# A helical minibinder on the strands and loops of iron sulfur cluster assembly protein 2

The starting design was a 77-residue minibinder that laid helices 1 and 3 against mitochondrial iron sulfur cluster assembly protein 2. All structures and outcomes here were computed, and none was confirmed by experiment.

Target sequence: MFARLANPAHFKPLTGSHITRAAKRLYHPKVIDHYTNPRNVGSMDKSLANVGTGIVGAPACGDVIKLQIQVNDKSGIIENVKFKTFGCGSAIASSSYMTELVRGMSLDEAVKIKNTEIAKELSLPPVKLHCSMLAEDAIKAAIKDYKTKRNPSVLH

Starting binder: DEEDEEDEEDFGERLIRKLVAMIRRLMRQKDKGQARTYRRAIRRFRRKLPEIKDPDNKEMLKVLLKMAIKFIKKYLP

Predicted starting complex, target first:
């Protein structure tokens, strides 16, 4: 029922599940799914001690992402994940997939995730591998931030 | 500019999108004739940085500005 007339940015998906038919032909179905229905979009309160925030950029793409993890201090398990990015569809899809992948992982497992695994799962072409690197860099930065907050150098 | 309440999204988000677009053009073209124009644009983004209310959007713009500066120094000296 909603009108979608006169939008010159029709190559970028509208909020929700609507995408162009051209985009469906160019991308693997998993990319389309994560692009149209991105998981875990949002923010957390970074002042919370159990929240790690990673903000990183990808020079090759000119993209930036914020990734936030909320960690159970006792188990070391990532219980909640949120992200926000100003990137291309591949960066959005890589980040969305990363958030689903790391939720429920320990920090030790999550830090080992490689961009090539993300790129393979999403069938990213070689020219888009930089977008998956952004997701890998973001989780590592978030973990580093969390650990720095939990283990200050002055422990007495 | 803070009087424009019809900005449906964040002022910081608009700045971030503009800077992302500029960096992509810079990286594609590497036009040394544009070095002064890019440096001027970076100064304008930096001047607007304190106006960003969301601290995460502010940090994202800072990251992008660092990237733009490094790229200009490397390819457009």
């Amino acid at each position: 029922m909603f009108a979608r007339l006169a939008n010159p940015a029709h190559f970028k998906p509208l909020t929700g599940s609507h995408i162009t038919r051209a985009a469906k032909r160019l991308y693997h179905p998993k990319v389309i799914d994560h692009y149209t229905n991105p998981r875990n979009v949002g923010s957390m309160d970074k002042s919370l001690a159990n929240v790690g925030t990673g903000i990183v950029g990808a020079p090759a793409c000119g993209d930036v992402i914020k990734l936030q993890i909320q960690v159970n201090d006792k188990s070391g398990i990532i219980e909640n994940v949120k992200f926000k990015t100003f990137g291309c569809g591949s960066a959005i899809a890589s980040s969305s997939y990363m958030t689903e992948l790391v939720r429920g992982m320990s920090l030790d497992e999550a830090v080992k995730i490689k961009n090539t695994e993300i790129a393979k799962e999403l069938s990213l072409p070689p020219v888009k591998l930089h977008c998956s690197m952004l997701a890998e860099d973001a989780i590592k930065a978030a973990i580093k931030d969390y650990k720095t907050k939990r283990n200050p150098s002055v422990l007495h | 500019d803070e009087e424009d309440e019809e900005d449906e999204e964040d002022f910081g988000e608009r700045l971030i999108r503009k800077l992302v677009a500029m960096i992509r053009r810079l990286m594609r073209q590497k036009d040394k004739g544009q070095a002064r124009t890019y440096r001027r644009a970076i100064r304008r983004f930096r001047r607007k940085l304190p106006e960003i209310k969301d601290p995460d959007n502010k940090e994202m713009l800072k990251v992008l500005l660092k990237m733009a500066i490094k790229f200009i120094k490397k390819y457009l000296p």

On helix 1, Glu13, Ile16 and Arg17 gathered around target Phe86, while Arg24 and Met27 reached the stretch from target Pro59 to Asp63. Helix 3 ran from Asp56, beside target Lys46 and Lys66, through Met60 and Leu64, over target Val64, to Met67, near target Gly57 and Pro59. I compared each mutant with the parent, meaning the best design up to that point.

## Helix 3 near target Lys46 and Lys66

Binding with Ile16Glu and Asp56Gln was predicted to worsen sharply, with no reliable pose. Ile16 had rested on target Phe86, and Asp56 had formed salt bridges with target Lys46 and Lys66. One edit put charge against an aromatic ring and the other removed charge from an ion pair, so either could have been responsible.

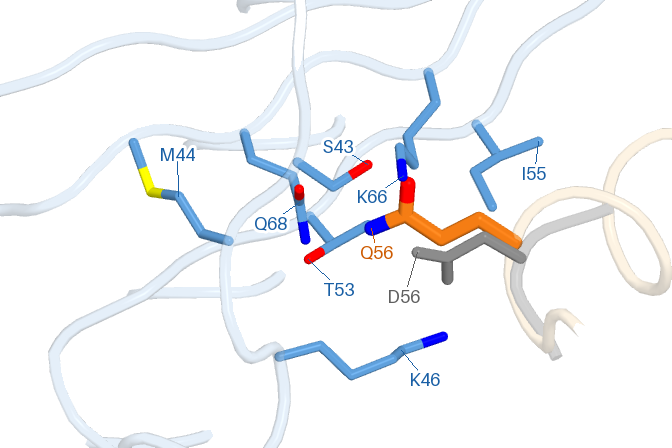
Asp56Gln overlaid on the parent's pose near target Lys46, Ile55 and Lys66, with the old side chain gray, the new one orange and target residues blue. These views use one predicted model apiece and draw its polar contacts as dashes; only those that persist from model to model count as bonds in the text.

Scoring Asp56Glu, Met60Glu and Val63Leu suggested far poorer predicted binding, again without a dependable pose. Glu56 kept the charge but lengthened its reach, and Val63 had only grazed the target. My main suspect was Met60Glu, which put a carboxylate where methionine had covered target Ile55, Val64, Lys66 and Phe86, though it was never tested alone.

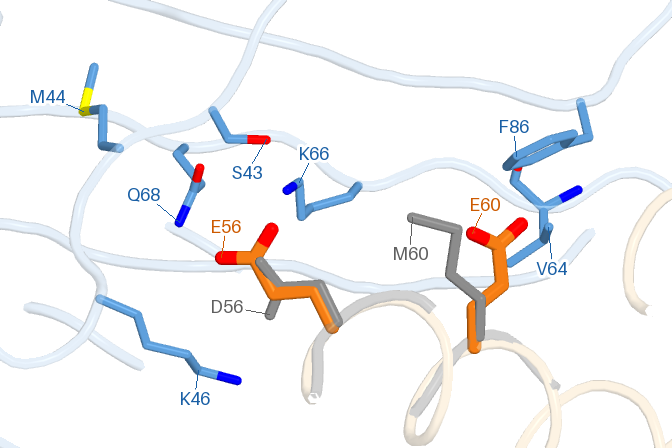
Met60Glu and Asp56Glu overlaid on the parent's pose, with target Lys46, Val64, Lys66 and Phe86.

With Asp56Met alone, the binder was expected to bind much less strongly, and it could not be placed with confidence. Methionine can pack but cannot form salt bridges, so I inferred that the two target lysines needed an acidic partner.

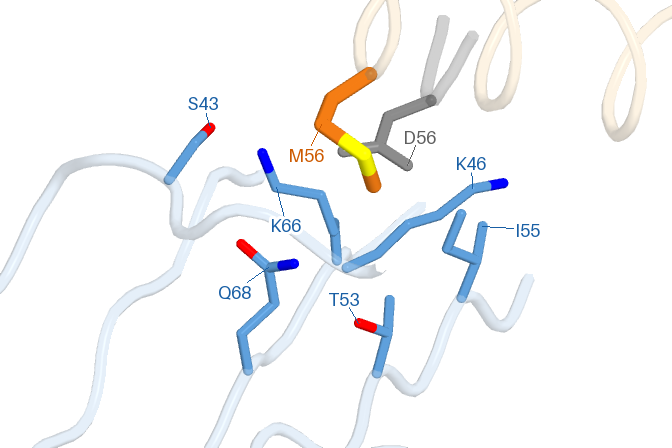
Asp56Met beside target Lys46, Ile55 and Lys66.

## Helix 1 and neighbouring position 64

Glu13Trp came out as strongly affinity-reducing in the prediction, with no trustworthy pose. Glu13 had paired with target Lys84 and leaned on Phe86. The indole may have been too bulky, or a poor substitute for a polar group next to the lysine.

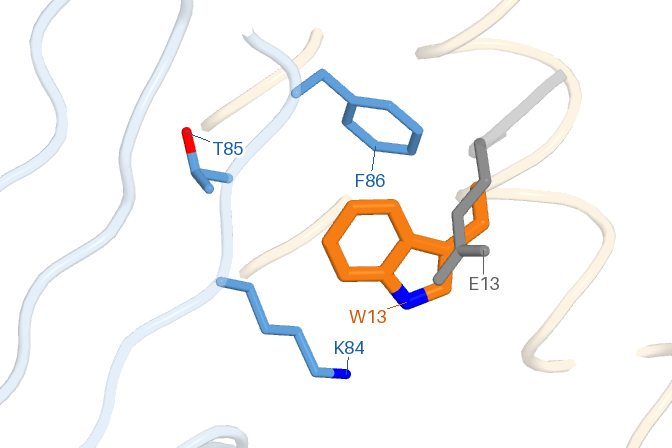
Glu13Trp beside target Lys84 and Phe86.

Val20Phe, Met27Leu and Leu64Lys together yielded a far looser predicted binder with no clear placement. Val20 had sat just within reach of target Gly62, Asp63 and Phe86, Met27 on Pro59 and Ala60, and Leu64 on Val64. Crowding at position 20 or a buried charge at 64 were plausible causes.

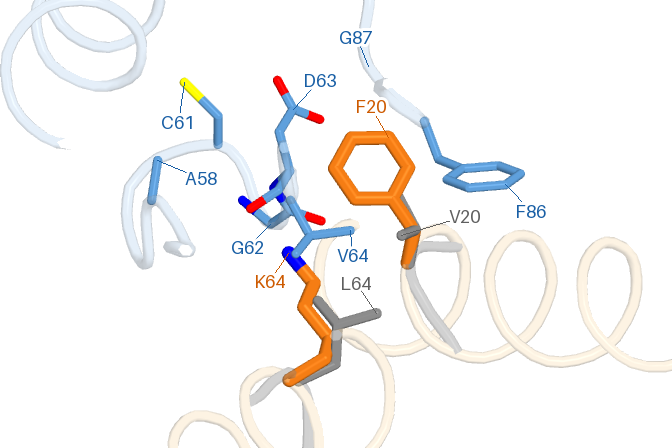
Leu64Lys and Val20Phe overlaid on the parent's pose near target Gly62, Asp63, Val64 and Phe86.

Binding with Glu13Asn and Met27Leu was predicted to improve, and this mutant became the parent. Asn13 replaced the salt bridge to target Lys84 with a hydrogen bond and still touched Phe86, so a negative charge there appeared dispensable. Leu27 lay on target Cys61 instead of Pro59 and Ala60. Binder Asn57 also gained a hydrogen bond to Lys84, while Met67 lost target Pro59. Neither edit could be credited separately.

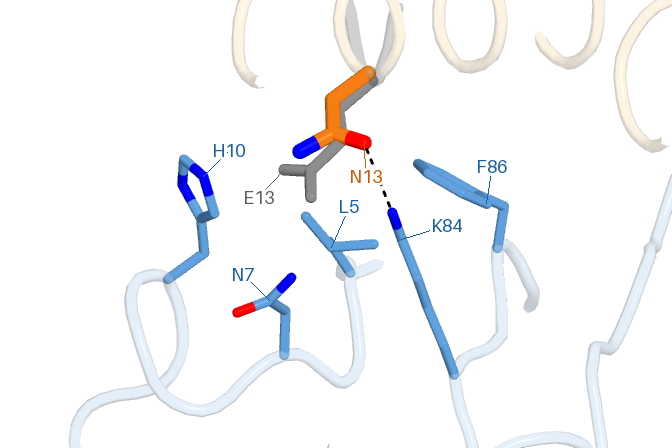
Glu13Asn beside target Lys84 and Phe86.

Scoring Asn13Gly, Arg24Asn and Leu64Trp suggested roughly unchanged predicted binding, so the parent stayed. Gly13 lost the hydrogen bond to target Lys84, and Asn24 traded the Asp63 salt bridge for a hydrogen bond to the Ala60 backbone. Trp64 kept target Gly62 and Val64, reached Pro59 and hydrogen-bonded to the Ala58 backbone. The pose shifted, and gains may have offset losses.

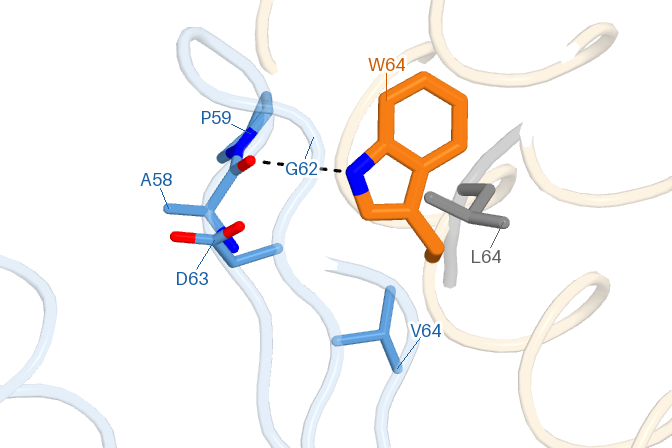
Leu64Trp among target Ala58, Pro59, Gly62 and Val64.

## Helix 3 along target Ile55 to Gly62

With Met67Phe, the binder was expected to bind about as strongly, and the edit was not kept. The ring held target Gly57 and Ala58 and exchanged Gly62 for Pro59, but binder Phe71 lost its own contact with that proline. It looked like a redistribution of packing.

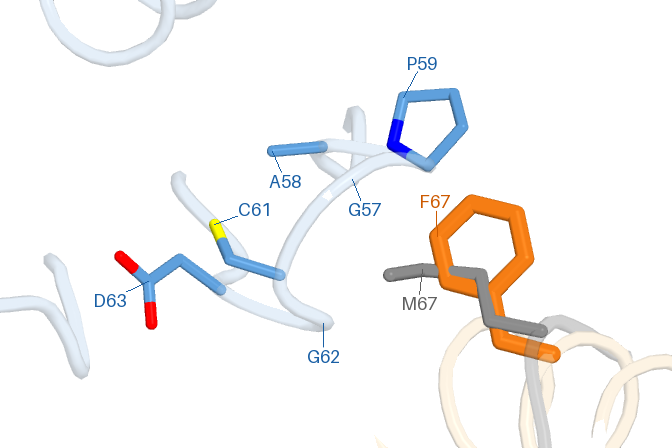
Met67Phe against target Gly57, Ala58 and Pro59.

The combination of Glu59Arg, Val63Ile and Met67Phe was predicted to be affinity-enhancing, and all three were carried forward. Arg59 lay on target Ile55 as glutamate had, and Ile63 now packed there too, while Met60 let go of it. Phe67 covered target Gly57, Ala58, Pro59 and Gly62, where glycines leave backbone exposed to a flat ring. Since Met67Phe alone had been neutral, the gain probably needed at least one of the other edits.

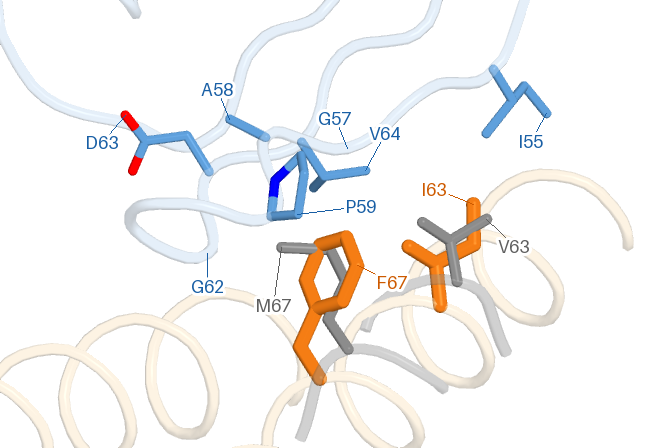
Met67Phe and Val63Ile along target Ile55, Gly57, Ala58, Pro59 and Gly62.

Leu27Gly, Phe67Tyr and Phe71Glu, applied to this parent, yielded a looser predicted binder. Gly27 gave up target Cys61, Glu71 gave up Pro59, and Tyr67 retained only Pro59. A new salt bridge from binder Glu9 to target Lys84 apparently could not make up for so much lost nonpolar packing.

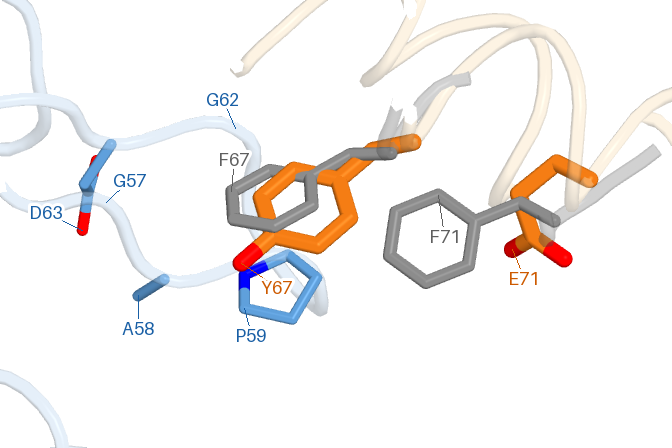
Phe67Tyr and Phe71Glu near target Gly57, Ala58, Pro59 and Gly62.

## The binder loop and the contacts on target Pro59 and Phe86

Binding with Asp54Glu was predicted to hold, and the parent was retained. This loop residue had only brushed target Lys84, and the glutamate made no lasting contact, which fit a peripheral position. The binder's Glu9 again paired with Lys84, without evident benefit.

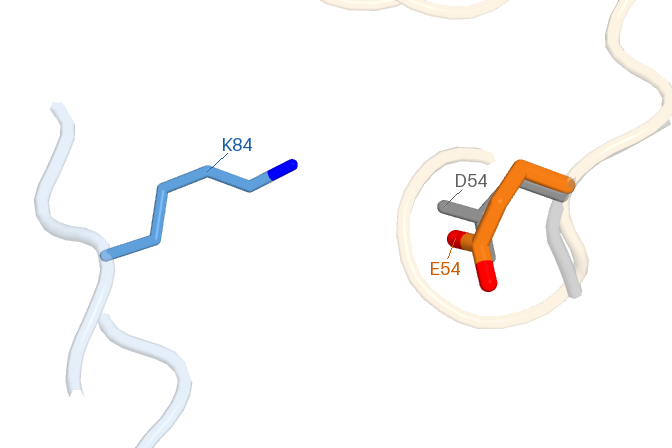
Asp54Glu near target Lys84.

Scoring Phe67Trp suggested much poorer predicted binding. Tryptophan kept target Pro59 but lost Gly57, Ala58 and Gly62, just as tyrosine had. With this edit isolated, I inferred that the patch could not seat a ring larger than phenylalanine's.

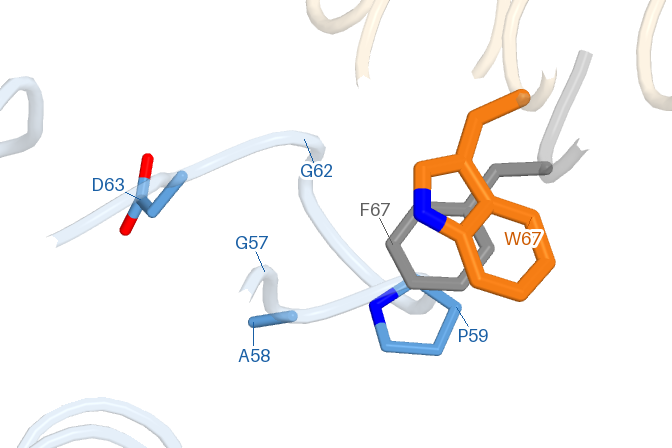
Phe67Trp beside target Gly57, Ala58, Pro59 and Gly62.

With Ile16Val, the binder was expected to bind less strongly. Valine still touched target Phe86, and the only contact lost was binder Asp56's packing on target Lys46. The contacts did not really explain the drop, although one carbon fewer may have loosened the fit.

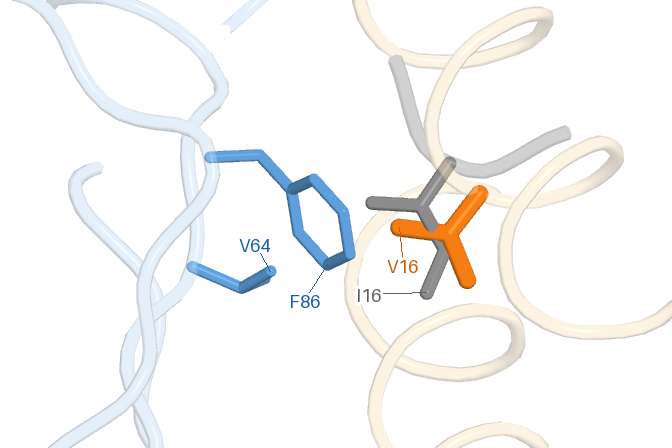
Ile16Val near target Val64 and Phe86.

Arg59Trp, Phe67Thr and Phe71Tyr were together predicted to be strongly affinity-reducing, leaving no credible pose. Arg59 had lain on target Ile55, and both phenylalanines on Pro59. A small, polar threonine seemed unlikely to cover what Phe67 had, but the other edits may have contributed.

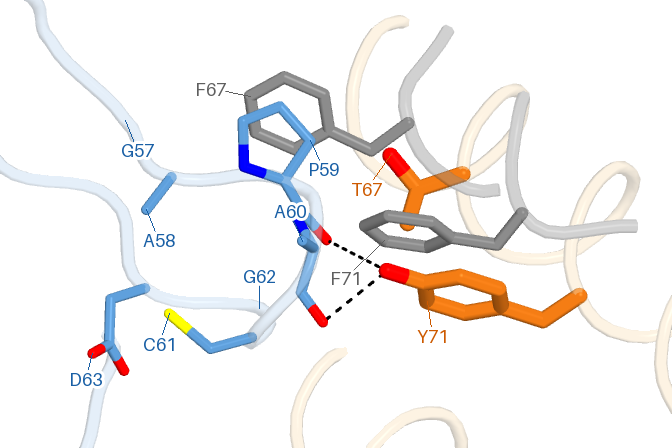
Phe67Thr and Phe71Tyr near target Gly57, Ala58, Pro59 and Gly62.

## Helix 1 facing target Asp63 and Phe86

Arg24His yielded a tighter predicted binder and became the parent. Arginine had formed a salt bridge with target Asp63 and touched Gly87 and Cys88, whereas histidine hydrogen-bonded to Asp63 and kept only Gly87. Binder Leu64 also lost target Gly62. The contacts alone did not account for the gain, but a compact, less flexible side chain may have been cheaper to hold in place.

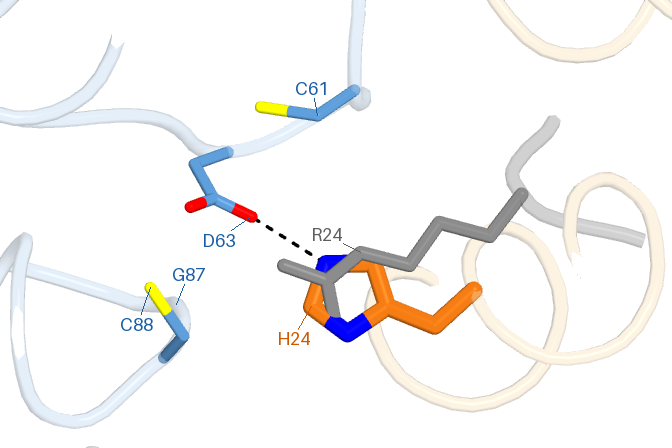
Arg24His beside target Asp63, Gly87 and Cys88.

Binding with Arg17Tyr was predicted to hold, so arginine stayed. Tyrosine kept target Phe86 and added target Leu14, but the extra packing brought no clear advantage.

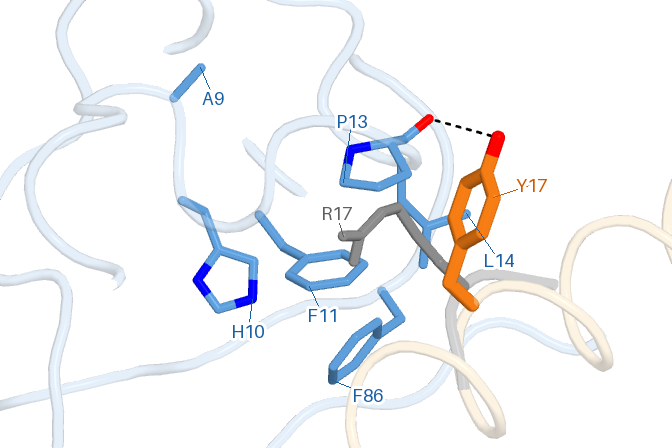
Arg17Tyr beside target Leu14 and Phe86.

## The whole interface

The best design carried Glu13Asn, Arg24His, Met27Leu, Glu59Arg, Val63Ile and Met67Phe. It was predicted to bind far better than the start, with a confidently modelled interface.

Final binder: DEEDEEDEEDFGNRLIRKLVAMIHRLLRQKDKGQARTYRRAIRRFRRKLPEIKDPDNKRMLKILLKFAIKFIKKYLP

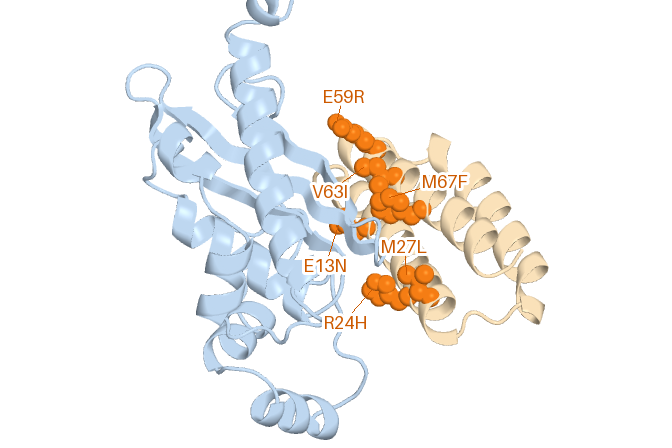
The final complex, with the target pale blue, the binder pale orange and side chains that differ from the start as orange spheres.

For this target, the predictions favored aspartate at binder position 56, between target Lys46 and Lys66, and a nonpolar core of Ile16, Val20, Met60 and Leu64 over target Phe86 and Val64. Phenylalanine at 67 suited the target's glycine and proline patch, in combination with Arg59 and Ile63. Compact hydrogen-bonding side chains fit elsewhere: histidine at 24 for target Asp63, and asparagine at 13, introduced alongside Leu27, for target Lys84. Positions 17 and 54 tolerated the replacements tried.

The predictions argued against removing the acid at 56, shortening Ile16, or placing tryptophan at 13 or 67. Charges at 16, 60 and 64 also looked best avoided, though that evidence came only from mutants with several edits.